The target is a MerR family transcriptional regulator from a Chloroflexota bacterium.

Target sequence: MTNLPQDEPLFQISVVSKIIGIHQQTIRSYERMGFVRPARSNGNTRLFSSRDIDQIGQIVSWISDLGLNLAGVEVMLRMQTQINDLETKTRSLEEENARLRQQIDPPNSHRMDNDDDQEFGANFLKRFQ

Starting binder sequence: MTDDEEIELLWEMDRTGDPEVEKEALRRFARLFQDAAARGDSDLYRRAVSGFIRVFLDWRRER

Modelled complex:
Amino acid sequence: MTNLPQDEPLFQISVVSKIIGIHQQTIRSYERMGFVRPARSNGNTRLFSSRDIDQIGQIVSWISDLGLNLAGVEVMLRMQTQINDLETKTRSLEEENARLRQQIDPPNSHRMDNDDDQEFGANFLKRFQ
Amino acid sequence: MTDDEEIELLWEMDRTGDPEVEKEALRRFARLFQDAAARGDSDLYRRAVSGFIRVFLDWRRER
Repeated sequence: MTNLPQDEPLFQISVVSKIIGIHQQTIRSYERMGFVRPARSNGNTRLFSSRDIDQIGQIVSWISDLGLNLAGVEVMLRMQTQINDLETKTRSLEEENARLRQQIDPPNSHRMDNDDDQEFGANFLKRFQ
Repeated sequence: MTDDEEIELLWEMDRTGDPEVEKEALRRFARLFQDAAARGDSDLYRRAVSGFIRVFLDWRRER
């Protein structure tokens, strides 16, 4: 999925406050701390995306449910960034590995003469592509 | 209770697999690393953050 609407800056701070159930001042303080970076409209009004709302909701949940202070929220946000970065690198490496394997073992090579049951498994998986 | 003994208790709580017990373990790991940060105890901080992250990933997967 590319170009998901989750990143579209659509919601004013009053709407975010109502959705999440926190004061606008709290949302402004999260922006000041760098926990969320909403876009600005031509009139310099904050516009939050659906992803921004999800992140604010996540932060609120961490504080209320786990007793994190603001330093603890910073730890969680850094952990999320590291996980996202590692997932991106893992996917990139898996794609490169698959590309290199095609150079050695082309996908048109169908018959693996190892075991009679191997042909059944390969045909089954093709059905779900 | 020593910090080592508390960390062992928190690992026992994680091993129960009960989301409510794991959530309490999360709260206690969070208190440990936040207190360690406040007093500059870098060894406890690193151990408590590591424990918190592992329990958090377990708890999140089970929700």

All structures and binding effects described here are predicted by computation, not measured in a laboratory.

What does L32I/F56Y do to the starting binder?

Result: Predicted binding is stronger. The binder's Phe56, in helix 3, lies against the target's Met76 and Met79. Tyr56 keeps those contacts, reaches target Trp62 and Leu66, and hydrogen-bonds to Trp62. Position 32 in helix 2 has no lasting contact as leucine or isoleucine, so tyrosine, which adds a hydroxyl to the same ring, is the likelier cause, though it is not tested alone. This design becomes the template, the best so far and the basis for further substitutions.

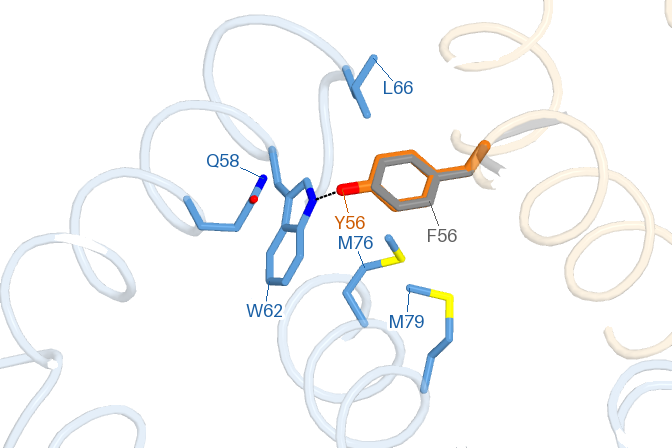
F56Y is shown near target Gln58, Trp62, Leu66, Met76 and Met79, with the old side chain gray, the new one orange and target residues blue. The close-ups each come from a single predicted structure, whose polar contacts are dashed; the description keeps to bonds found in a majority of the models.

How does the template respond to Q34N/F52Y?

Result: Predicted affinity falls sharply, and the binder has no reliable placement. In the template, Gln34 of helix 2 rests against target Leu68 and Asn69 and hydrogen-bonds to the backbone of Gly67 and Asn69. Phe52 of helix 3 meets target Leu66, Leu68 and Met76. The shorter asparagine may not reach the backbone, while tyrosine may bury a hydroxyl among nonpolar groups. The template stays.

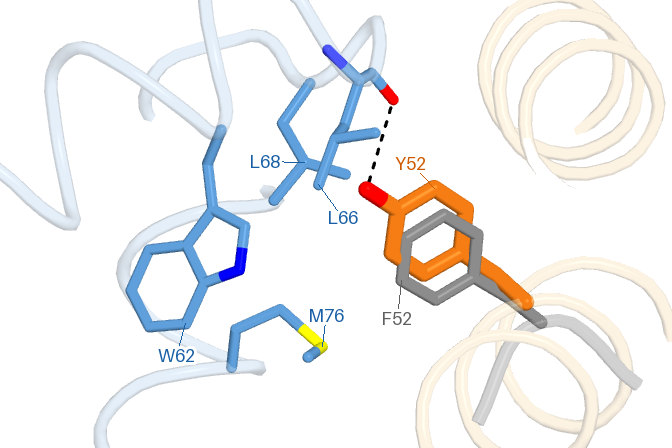
F52Y is shown with target Trp62, Leu66, Leu68 and Met76.

What happens with S50L/L57M, both in the binder's helix 3?

Result: Predicted binding is weaker. Neither Ser50 nor Leu50 holds a contact with the target, and Met57 touches target Ile83 just as Leu57 does. The contacts do not explain the loss, and the pair is dropped.

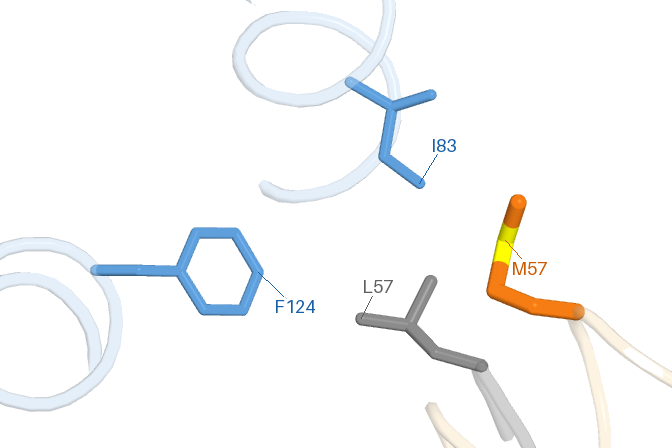
L57M appears beside target Ile83 and Phe124.

And V49L/S50R, on the same helix?

Result: Predicted affinity rises. The binder's Val49 only grazes target Val75, whereas the longer Leu49 settles against it, plausibly closing a hydrophobic gap. Arg50, like the serine before it, finds no steady partner, although a contribution from it cannot be excluded. Both substitutions enter the template.

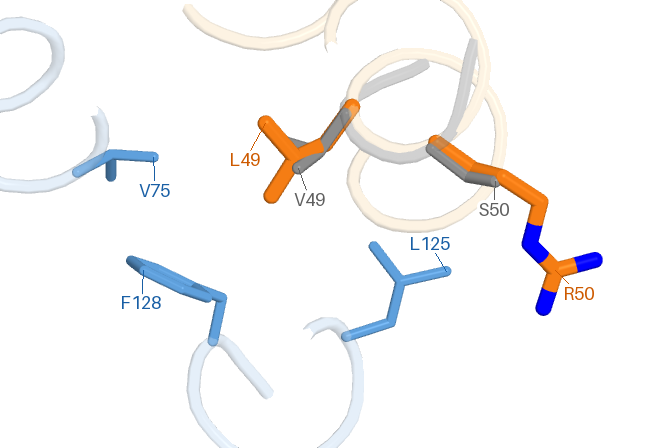
V49L/S50R is shown with target Val75, Leu125 and Phe128.

What comes of Q34T/R50M?

Result: Predicted binding is far weaker, with no trustworthy arrangement of the complex. The binder's Arg50 has no regular contact to lose, so suspicion falls on Gln34. Threonine is polar, but it is short and branched, and probably cannot span the distance to the backbone of the target's Gly67–Asn69 loop. Neither substitution is kept.

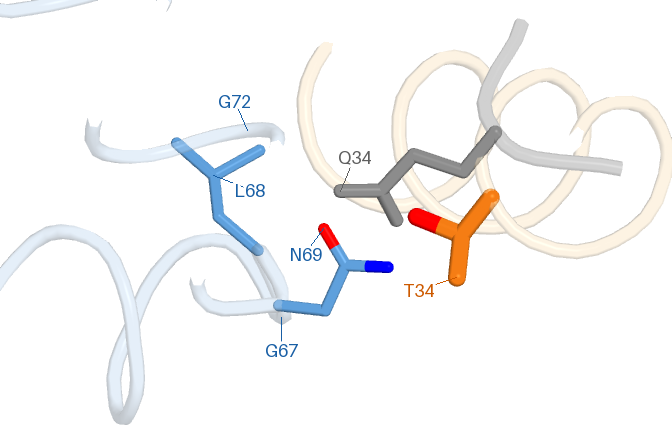
Q34T is drawn with target Gly67, Leu68, Asn69 and Gly72.

Does V21I/E22L, in the binder's helix 2, make a difference?

Result: Predicted affinity is essentially unchanged. Neither position engages the target before or after, which fits the outcome. Elsewhere, the binder's Phe52 loses its contact with target Leu66, at no evident cost. The template remains as it is.

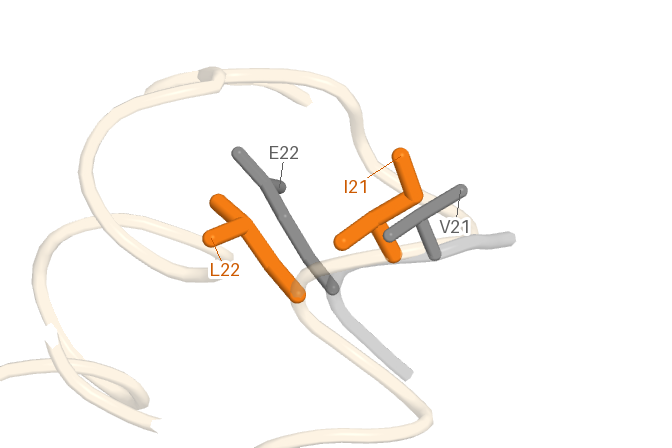
V21I/E22L is shown with no target residue near enough to draw.

How does R50L/Y56M fare?

Result: There is a large fall in predicted affinity, and the binder's position becomes uncertain. Methionine is hydrophobic, but it has neither the flat ring that Tyr56 sets against target Trp62, Leu66, Met76 and Met79 nor a hydroxyl to bond with Trp62. That seems the main problem, although Leu50 also appeared in an earlier weakened design and may share the blame. The template keeps Arg50 and Tyr56.

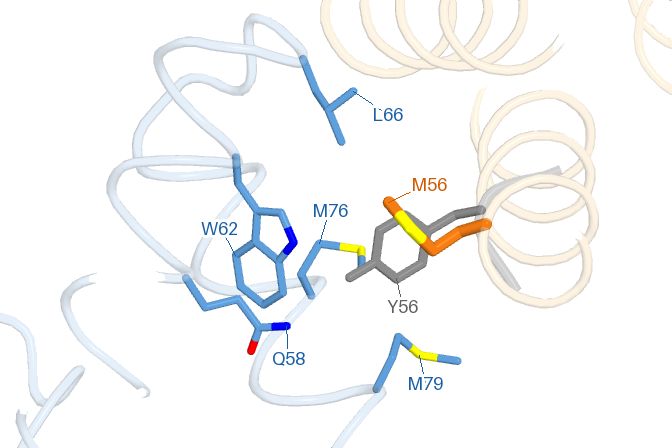
Y56M is shown among target Gln58, Trp62, Leu66, Met76 and Met79.

What is the effect of F33Y/S42L/R46V/F52Y?

Result: Predicted binding weakens greatly, and no dependable binding mode emerges. In the template, Phe33 of helix 2 just brushes target Leu68, while Ser42 and Arg46 of helix 3 have no lasting contacts. F52Y now features in a second steep loss, which suggests that the patch of target Leu66, Leu68 and Met76 accepts a hydroxyl poorly. It has other substitutions alongside it both times, so this remains an inference. All four are discarded.

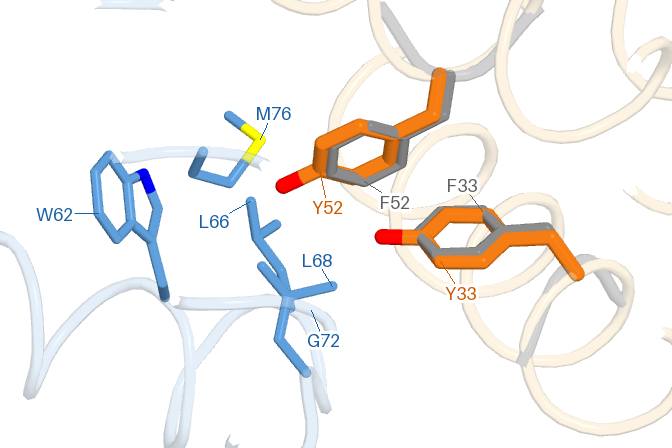
F52Y and F33Y appear with target Trp62, Leu66, Leu68, Gly72 and Met76.

What about D43E/R46E, in the binder's helix 3?

Result: Predicted binding stays about level. Neither position has a steady target contact with its old or new side chain, which may be why even a charge reversal at 46 is tolerated. The pair is not carried forward.

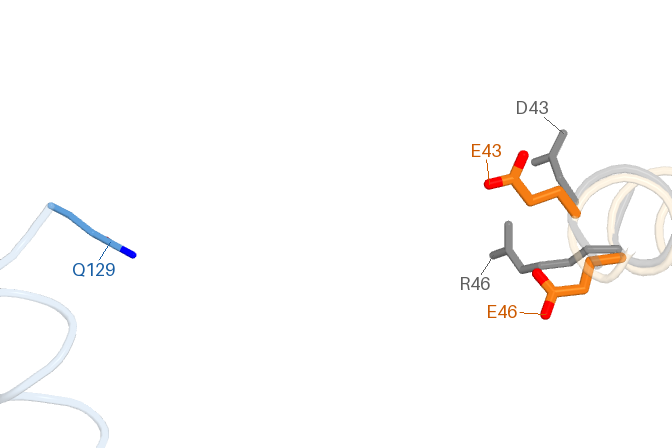
D43E/R46E is shown with target Gln129.

Where does L26F/R27Q/I53V/Y56W lead?

Result: Predicted affinity drops steeply, leaving the docking unresolved. Every substitution alters an interface residue. In helix 2, Leu26 and Arg27 lean on target Leu66, and Arg27 hydrogen-bonds to the backbone of target Asp65. In helix 3, Ile53 meets target Met79, and Tyr56 bonds to Trp62. Phenylalanine and tryptophan may crowd their sites, while glutamine and valine may fall short, but these effects cannot be separated. The template stands.

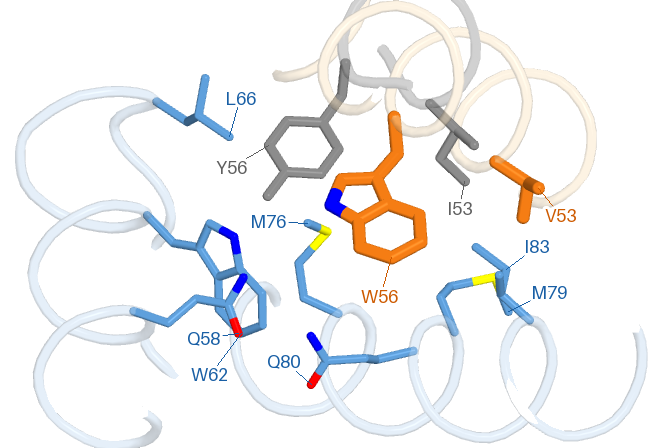
Y56W and I53V are drawn near target Trp62, Leu66, Met76, Met79 and Ile83.

What if helix 3 receives L49S/R50S/I53S/Y56E?

Result: Predicted binding is much weaker, and the binder cannot be placed with confidence. Serines replace Leu49 and Ile53, which cover target Val75 and Met79, and a charged glutamate replaces the ring of Tyr56. Small or charged side chains probably cannot shield this oily surface from water. None of the substitutions is retained.

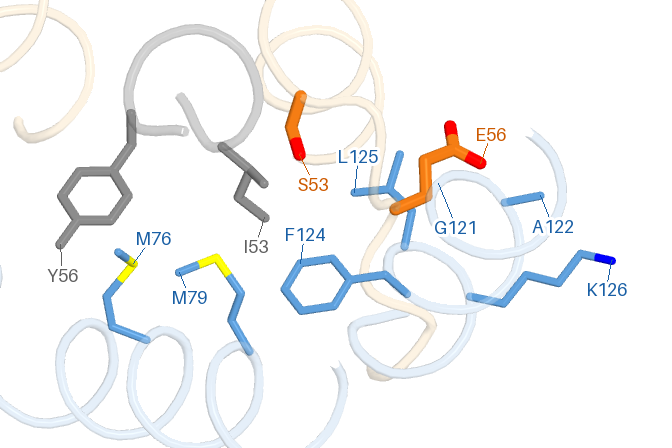
Y56E and I53S are shown with target Met76, Met79, Phe124 and Leu125.

How does the binder take L26E/I53F?

Result: Predicted affinity falls a long way, and the geometry of the complex is in doubt. Glutamate puts a charge where the binder's Leu26 touches the nonpolar target Leu66. Phenylalanine puts a broad, rigid ring where Ile53 fits against target Met79. Either could be responsible, and the template is unchanged.

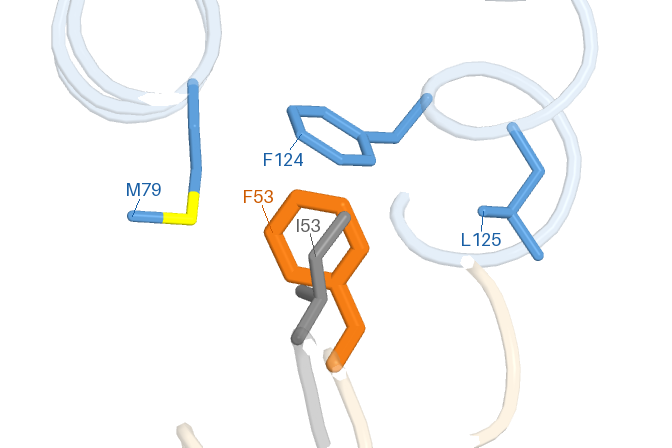
I53F appears beside target Met79, Phe124 and Leu125.

What follows from E8A/E22L/I53L/R60Q?

Result: Predicted binding strengthens. The binder's Leu53 lies against target Met79, as Ile53 does, and Gln60 gives up the faint contact of Arg60 with target Ile83. Position 8 in helix 1 and position 22 in helix 2 make no steady contact either way. The contacts offer no clear explanation. Leucine and alanine generally suit helices, which might help, but no single substitution can be credited. All four join the template.

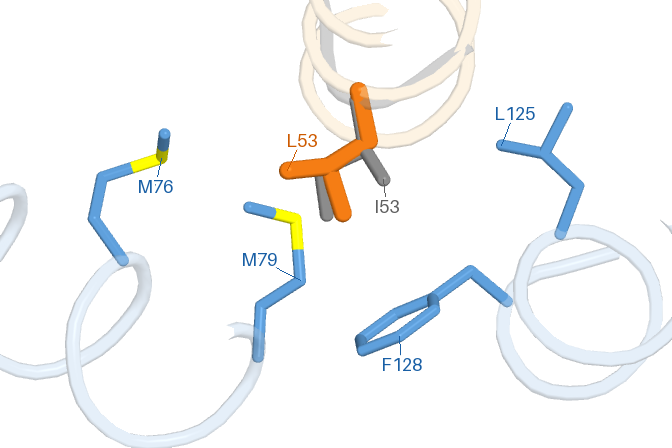
I53L is shown with target Met76, Met79, Leu125 and Phe128.

What does R54H/L57P do in the binder's helix 3?

Result: Predicted affinity hardly moves, although the binder shifts on the target. Position 54 has no steady contact before or after, and Pro57 loses the light touch of Leu57 on target Ile83. The binder's Tyr56 gains a hydrogen bond to target Gln58, and its Trp59 meets target Asp65 and Leu66. Meanwhile, binder Lys23 and Phe33 part from target Asp65 and Leu68, respectively. Proline may disturb the helix end, with gains and losses roughly cancelling. The template is retained.

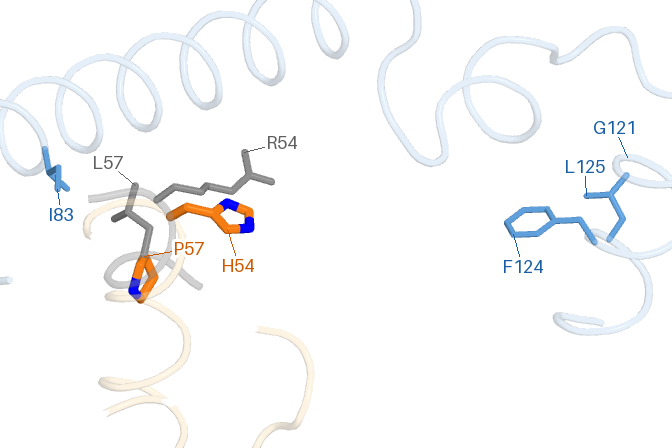
L57P/R54H is drawn with target Ile83, Gly121, Phe124 and Leu125.

What is the outcome of Q34L/Y56L?

Result: A far weaker interaction is predicted, with no convincing fit to the target. Leucine offers hydrophobic surface, but its side chain cannot form hydrogen bonds. It can reproduce neither the bonds of the binder's Gln34 to the target loop nor that of Tyr56 to target Trp62, which plausibly accounts for the fall. Both substitutions are set aside.

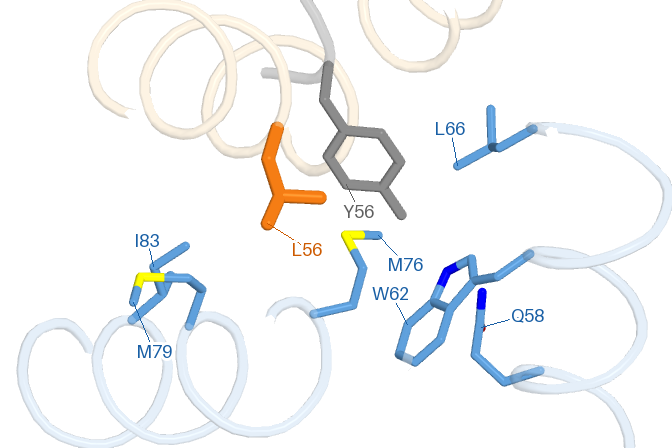
Y56L is shown among target Gln58, Trp62, Leu66, Met76, Met79 and Ile83.

And how does A30F/R54S turn out?

Result: Predicted affinity is greatly reduced, and the binder's orientation is unclear. Ala30 in helix 2 sits just within reach of target Leu66 and Leu68, while Arg54 in helix 3 has no persistent contact. A phenyl ring may be too large for the space at 30, holding the helix away from the target. The pair is not adopted.

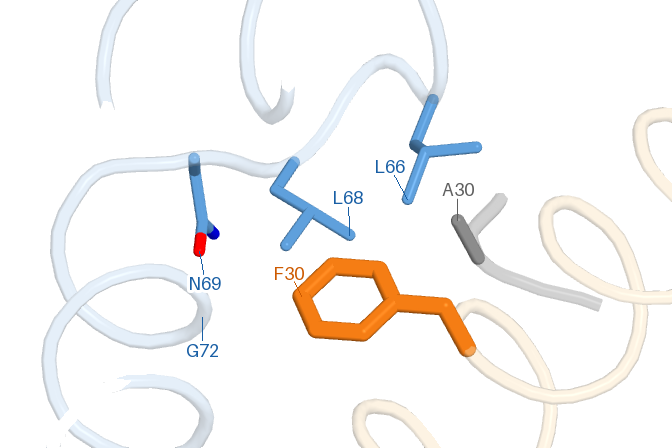
A30F appears with target Leu66, Leu68, Asn69 and Gly72.

The best design overall is the template carrying E8A/E22L/L32I/V49L/S50R/I53L/F56Y/R60Q. Its predicted binding is far stronger than that of the starting binder, and its interface is modelled with confidence.

Final binder sequence: MTDDEEIALLWEMDRTGDPEVLKEALRRFARIFQDAAARGDSDLYRRALRGFLRVYLDWQRER

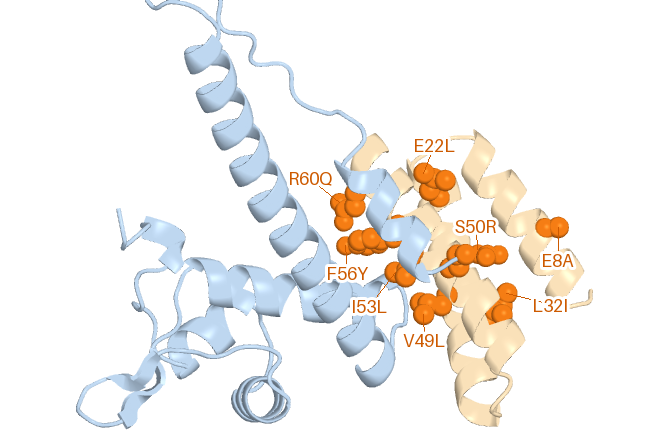
The whole final complex is shown with the target pale blue, the binder pale orange and side chains that differ from the start as orange spheres.

For this target, the predictions favor a hydrophobic face secured by well-placed hydrogen bonds. On binder helix 3, that means leucines at 49 and 53 against target Val75 and Met79, and phenylalanine at 52 against Leu66, Leu68 and Met76. Position 56 does best with tyrosine, which covers target Trp62, Leu66, Met76 and Met79 and bonds to Trp62.

On binder helix 2, the predictions favor long polar side chains that reach the target backbone: Arg27 for Asp65, and Gln34 for Gly67 and Asn69. Binder Leu26 and Phe33 supply nonpolar contact with target Leu66 and Leu68, and Lys23 lies against target Asp65.

The apparent things to avoid, all inferred from combined substitutions, are a shorter or nonpolar side chain at binder position 34, a hydroxyl at 52, bulky rings at 26, 30 or 53, small or charged residues on the hydrophobic face, and replacement of Tyr56.